Designing an antibody Fv against a helix-turn-helix type 11 domain-containing protein

The target is a helix-turn-helix type 11 domain-containing protein from Comamonadaceae: MTFVRPPEKTPEKTLEKTPEKTPNLIITLLRAAPDATISELAQKLGKSDSAIERAIRKLRAEGKLTRIGPAKGGRWQVMG

The starting Fv, numbered sequentially along each chain, is: VH: EVQLVESGGGLVQPGGSLRLSCAASGFTLRYHAMHWVRQAPGKGLEWVASISEFFGTTSYADSVKGRFTISADTSKNTAYLQMNSLRAEDTAVYYCARIDFGDRTYWGQGTLVTVSS VL: DIQMTQSPSSLSASVGDRVTITCRASQSDVHFVAWYQQKPGKAPKLLIYSNGKLQSGVPSRFSGSRSGTDFTLTISSLQPEDFATYYCQQVFFIPRTFGQGTKVEIK

Here is the predicted structure of the unmutated complex.
Amino acid sequence: MTFVRPPEKTPEKTLEKTPEKTPNLIITLLRAAPDATISELAQKLGKSDSAIERAIRKLRAEGKLTRIGPAKGGRWQVMG
Amino acid sequence: EVQLVESGGGLVQPGGSLRLSCAASGFTLRYHAMHWVRQAPGKGLEWVASISEFFGTTSYADSVKGRFTISADTSKNTAYLQMNSLRAEDTAVYYCARIDFGDRTYWGQGTLVTVSS
Amino acid sequence: DIQMTQSPSSLSASVGDRVTITCRASQSDVHFVAWYQQKPGKAPKLLIYSNGKLQSGVPSRFSGSRSGTDFTLTISSLQPEDFATYYCQQVFFIPRTFGQGTKVEIK
């Protein structure tokens, strides 16, 4: 997995691919914003929706992430 | 390793303004939920404002909406609380905190804001 | 907004007592609570995060648990340094709401 730049036009630069592998970065971001959508994560990380879905499916299968609340408008719960 | 250091507190008259700073080290602030929490003398802890800089979202307690603005400068790894139209009831110790769910929380030592004639 | 109803508001206890403090969340989907100890004039000190995980340097007599919407901090054998005010905080949703606090006093 590769680090992705934020999609926002920001003057920062960065060095972004830092130690953060995409699954770890997804976890960090979801701890900060549990209601983030797959589309929002994909846009901000510069990945396709399907790439984020696959990463999330893997995190759920590994027991690191679960979905809680109503099917629409629910939130992510980071396990552990 | 993680440290948060607040500054900018002081004595100010009602109607005045102050800007608090929270210098972060040991982590990249942009990826975390950053908060201001206050405690008035003899009172409990009150959440004031939050910023999730990566997503560009901010949130405020009803008691401060329209008067306070939370922001961050990622190049300085620093969060801010701009406090305008200050009132006596804003007198408190203001803490900066990193609070991501499911993780340890990290706090500064606090900075005192006194609003008094 | 999530309300955290903390009880009791105060209690008197002796060294060696078992002390239990409860926070009830107003919604069943609050999944993470932190617990803090605060002494007069000091910043809050994290004791427990993620409901039951002990912060580094905190004695094992402190524990946390969850049952439904009730989150509990337990001090198994109260020590003289444990007389303080304790707060819960839900840390899953924004706003990150606090309970009202529990003052633990010497009997």

All structures and outcomes here come from a prediction model rather than measurement, and real binding may differ.

1. We begin with VH D103P, in CDR-H3, which is predicted to bind worse than the starting design. The aspartate only grazes target R31, and with proline the model cannot place the Fv reliably. Removing a negative charge near an arginine could be the cost, as could constraining the loop's backbone.

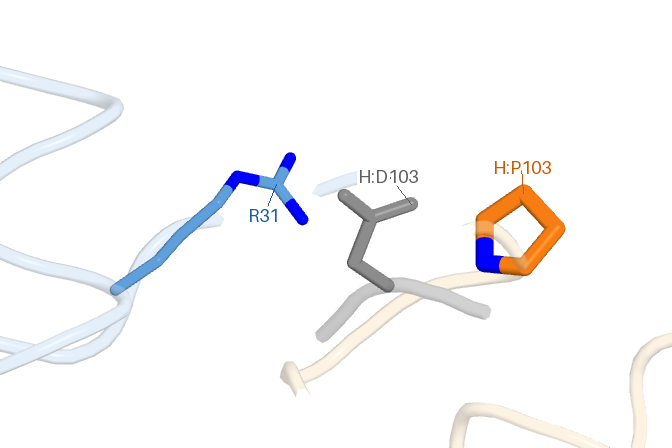
VH D103P overlaid on the earlier pose near target R31, with the old side chain gray, the new one orange and target residues blue. The close-ups each come from a single predicted structure, whose polar contacts are dashed; the text follows the consensus of the predictions, so the two can differ.

2. VH F55L, in CDR-H2, is predicted to be damaging. The phenylalanine nestles among target L29, A33, A36, E40 and L41, a largely nonpolar patch. Leucine is also hydrophobic, but it yields no dependable pose, perhaps because it covers less of that surface than a ring does.

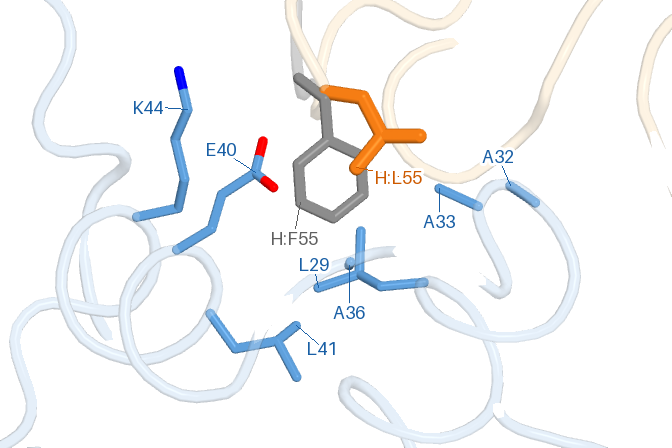
VH F55L overlaid on the earlier pose, with target L29, A33, A36, E40 and L41.

3. Next is VH H32Y, in CDR-H1, and it is predicted to diminish binding. The histidine brushes target T28 and A32, while the tyrosine variant has no trustworthy placement. A bigger ring may crowd the helix, though such light contacts explain little.

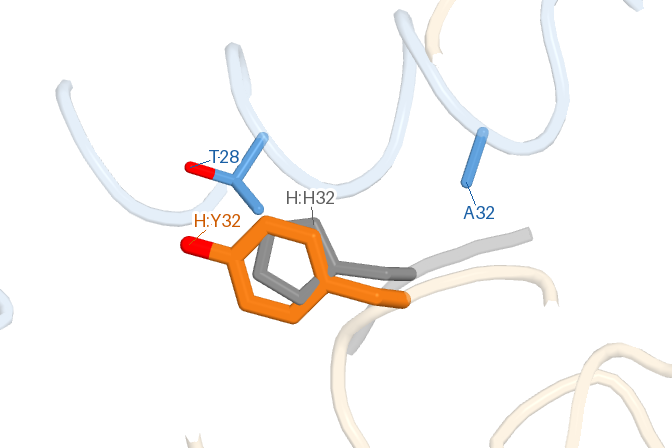
VH H32Y overlaid on the earlier pose, beside target T28 and A32.

4. With VH F55R, the Fv is predicted to bind worse, and its position becomes uncertain. Arginine might in principle pair with target E40, but it also brings a charge up against L29 and L41. Taken with the leucine result, this suggests that the patch prefers a broad nonpolar ring.

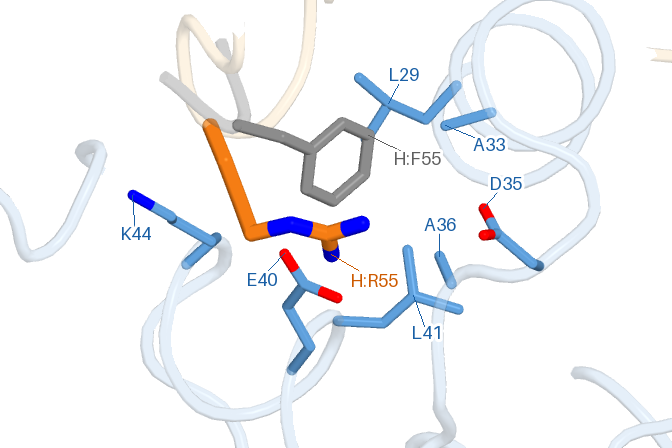
VH F55R overlaid on the earlier pose, with target L29, D35, E40 and L41.

5. Turning to the light chain, VL H31T is predicted to be damaging. This CDR-L1 histidine rests against I68 in a target strand. The shorter threonine may not reach as far, although the modelled complex is too uncertain to show that.

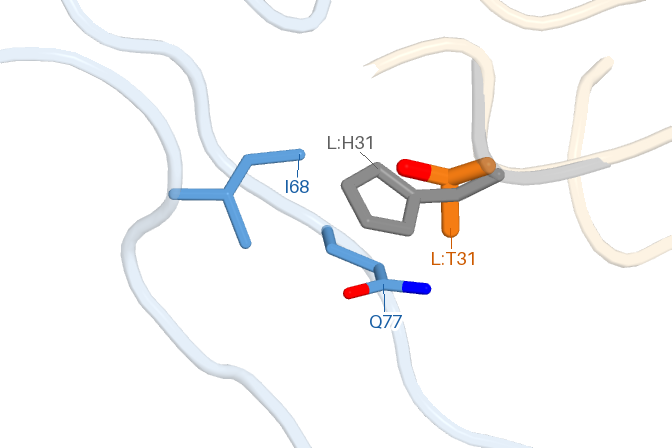
VL H31T overlaid on the earlier pose, near target I68 and Q77.

6. The pair VH Y31F + VH D100T is predicted to diminish binding. In the starting design, VH Y31 lies against target L25 and L29, and VH D100 against target R31. One edit removes a hydroxyl and the other a negative charge. No reliable pose emerges, and we cannot divide the blame between them.

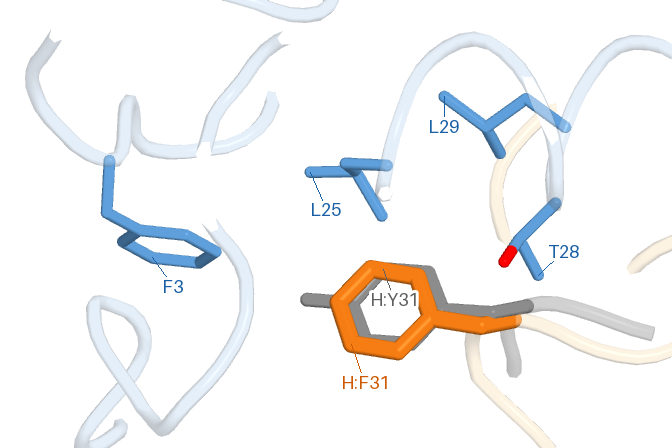
VH Y31F overlaid on the earlier pose, with target F3, L25, T28 and L29.

7. VH A33I, in CDR-H1, is predicted to bind worse. The alanine meets target A32, one small side chain against another. Isoleucine leaves the binding mode unresolved, plausibly because its branched bulk holds the surfaces apart. The starting design is still the current lead.

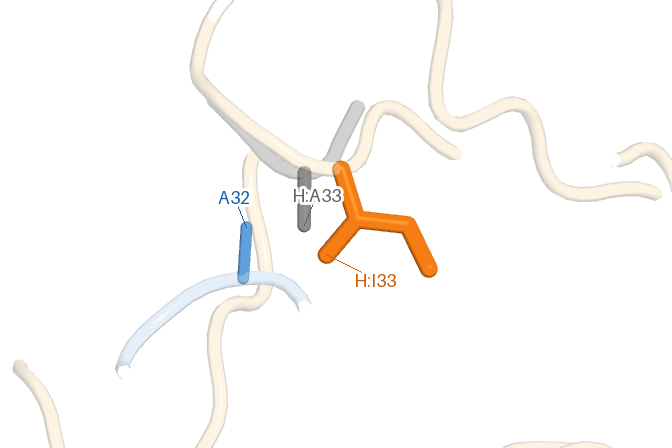
VH A33I next to target A32.

8. VH T57R + VL F93Y is predicted to boost binding greatly. In CDR-H2, the threonine has no lasting contact with the target, whereas arginine forms salt bridges with target D35 and E40. In CDR-L3, tyrosine leans on target R75 just as phenylalanine does. The new charge pairing is an appealing explanation, but neither edit is tested alone. Both go forward in what is now the current lead.

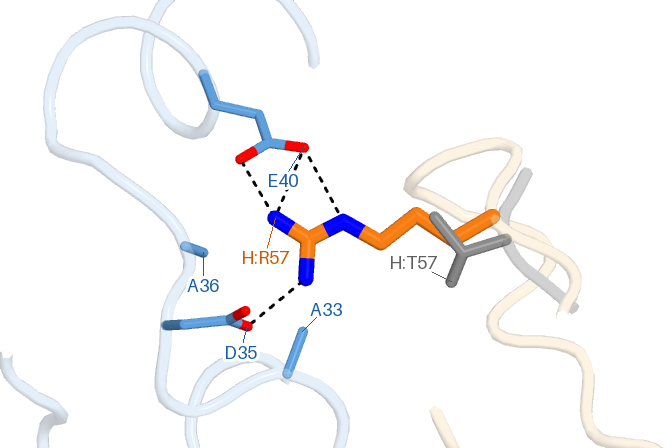
VH T57R with target A33, D35, A36 and E40.

9. For VH T28S + VH Y31S, the prediction is much worse binding than the current lead, with no convincing pose. VH T28 has no stable target contact, while VH Y31 covers target L25 and L29. Losing a ring from those leucines seems the likelier cause, though the paired edits leave that open.

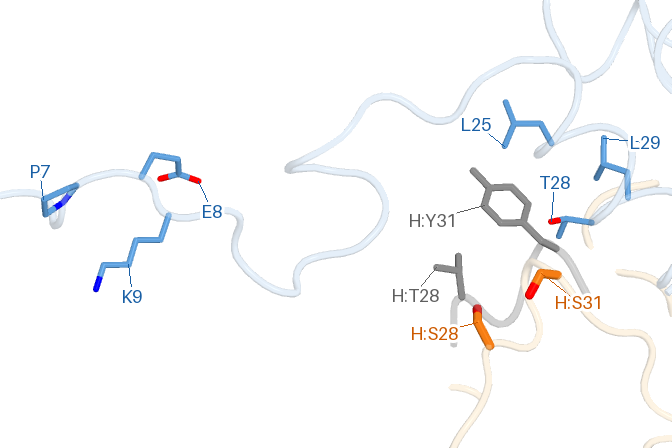
VH Y31S + VH T28S, with target P7, E8, K9, L25, T28 and L29.

10. VH T28D, in CDR-H1, is predicted to diminish binding. Unlike the threonine, the aspartate reaches the target, touching K17 without a salt bridge. Meanwhile VH H32 loses its contact with target T28. The trade may be a poor one, and it reminds us that a new contact need not improve a design.

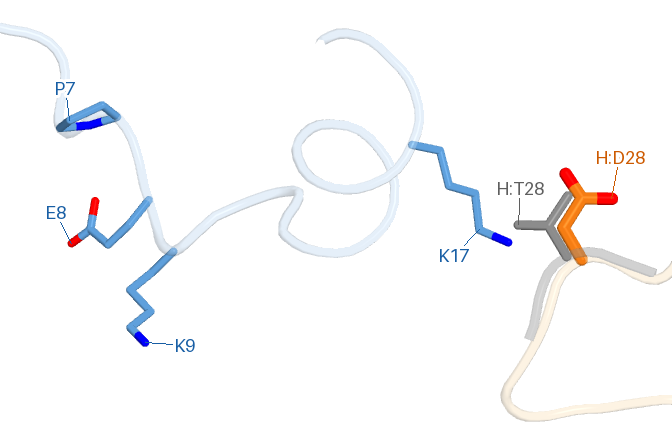
VH T28D with target P7, E8, K9 and K17.

11. VH F55L, now made on the current lead, is predicted to be severely damaging. The ring again starts out among target L29, A33, A36, E40 and L41, and leucine again leaves the pose in doubt. Having VH R57 nearby apparently cannot make up for the ring.

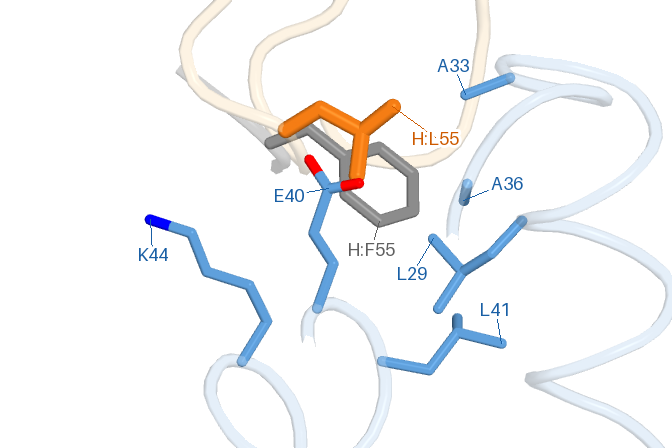
VH F55L overlaid on the earlier pose, with target L29, A36, E40, L41 and K44.

12. VH D100V is predicted to bind far worse. This CDR-H3 aspartate sits against target R31 and A32, and with valine the model finds no secure placement. The position seems to want a negative charge near the arginine, although no salt bridge is modelled. That fits the earlier variant containing VH D100T, but branching in both replacements could also disturb the loop.

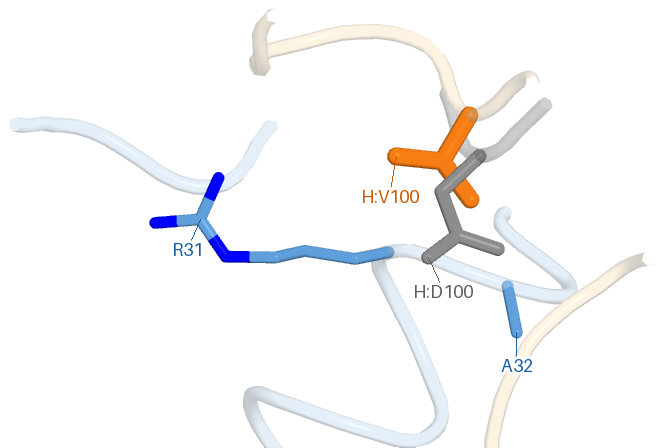
VH D100V beside target R31 and A32.

13. VH F101Q, also in CDR-H3, is predicted to be advantageous. The phenylalanine contacts target R31, P34 and Q77, and its backbone hydrogen-bonds to that of R31. Glutamine keeps that bond, makes another from its backbone to R31, and adds hydrogen bonds to the backbones of target L30, W76 and V78. It also lies against R31, P34 and V78. Elsewhere, VL H31 and VL F92 gain contact with target Q77, while VH H32 lets go of target T28. The amide probably satisfies backbone groups that a phenyl ring cannot. The edit joins the current lead.

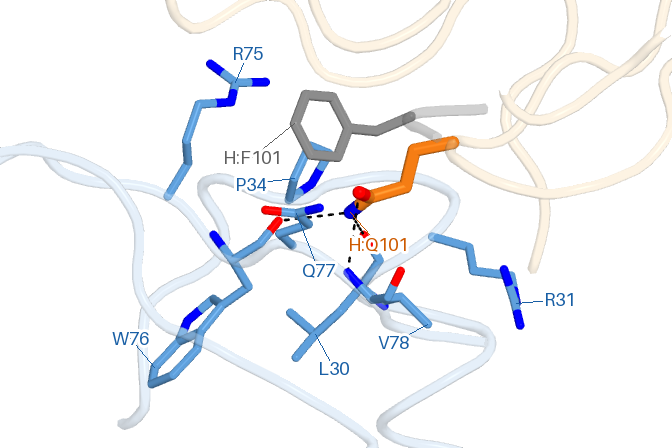
VH F101Q with target L30, R31, P34, W76, Q77 and V78.

14. VH A33W is predicted to diminish binding sharply. The alanine's close contact with target A32 gives way to a complex the model cannot settle. As with isoleucine, there appears to be no room for a larger side chain.

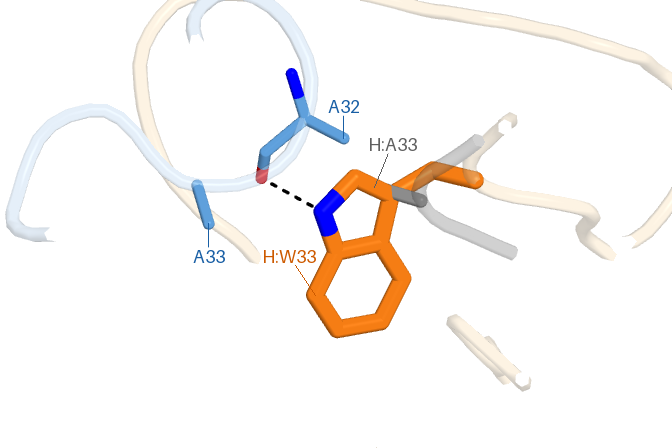
VH A33W beside target A32 and A33.

15. VL V30P, in CDR-L1, is predicted to bind better. Neither valine nor proline holds a contact with the target, so the effect looks indirect. The neighboring VL H31 gains a hydrogen bond to target Q77, VH Q101 comes against that same residue, and VL F92 picks up target P34 while losing a backbone hydrogen bond to R75. Proline may hold the loop in a more useful shape. We carry it into the current lead.

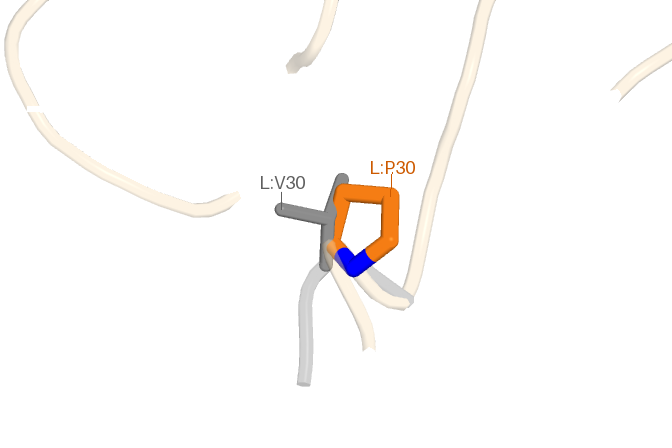
VL V30P, with no target residue close enough to be drawn.

16. VH S52L, in CDR-H2, is predicted to be tolerated, with binding about unchanged. Serine only skims target A33, and leucine makes fuller contact. However, VH F55 loses target K44 and VL F92 loses target Q77, so gains and losses may cancel. The current lead keeps its serine.

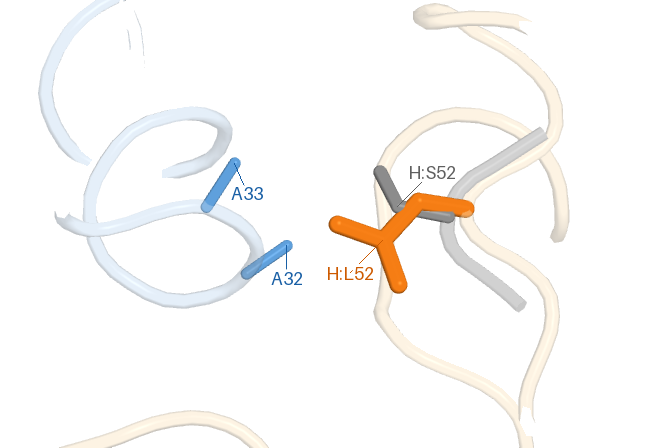
VH S52L near target A32 and A33.

17. VH A33G is predicted to be highly damaging. Without the methyl group, contact with target A32 becomes marginal. VH Q101 and VH G102 each lose a backbone hydrogen bond to target R31, and VH Q101 slips off V78. New contacts, from VH H32 to target T28, VH F54 to target L15 and VH Q101 to target P34, do not compensate. Since both larger and smaller residues fare worse, alanine seems to set the spacing here.

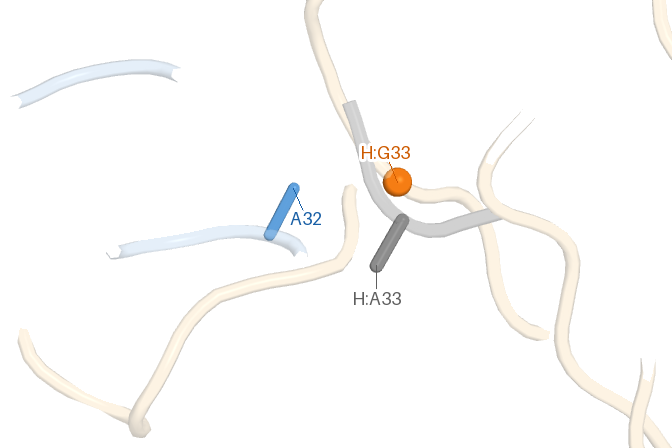
VH A33G next to target A32.

The best design overall is variant 15, carrying VH T57R + VH F101Q + VL V30P + VL F93Y. It is predicted to bind far better than the start, and its interface is modelled with confidence.

Its sequence is: VH: EVQLVESGGGLVQPGGSLRLSCAASGFTLRYHAMHWVRQAPGKGLEWVASISEFFGRTSYADSVKGRFTISADTSKNTAYLQMNSLRAEDTAVYYCARIDQGDRTYWGQGTLVTVSS VL: DIQMTQSPSSLSASVGDRVTITCRASQSDPHFVAWYQQKPGKAPKLLIYSNGKLQSGVPSRFSGSRSGTDFTLTISSLQPEDFATYYCQQVFYIPRTFGQGTKVEIK

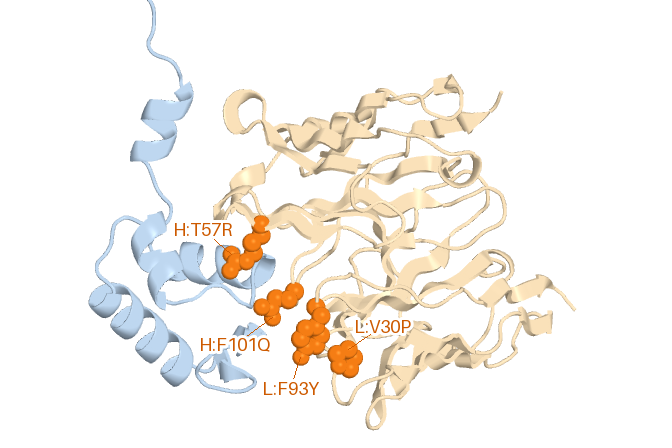
The final complex, with the target pale blue, the Fv pale orange and side chains that differ from the start shown as orange spheres.

So what does this target want? The predictions favor aromatic rings over its nonpolar helical surface. The evidence is clearest for VH F55, against target L29, A36 and L41, with VH Y31 and VH F54 alongside. They favor alanine at VH position 33, opposite target A32, and aspartates at VH positions 100 and 103, near target R31. At VH position 101 they favor glutamine, which bonds to the backbones of target L30, W76 and V78. An arginine at VH position 57 suits target D35 and E40, though its predicted benefit is seen only together with VL F93Y.

On the light chain, the predictions favor histidine at VL position 31, against target I68 and Q77, with proline just before it. The rings of VL F32, F92 and Y93 complete the contact with target R75 to Q77.

The edits to avoid, on these predictions, are those that remove the ring at VH position 55, change the size of VH A33, replace the CDR-H3 aspartates or shorten VL H31. Tyrosine at VH position 32 and aspartate at VH position 28 are also disfavored.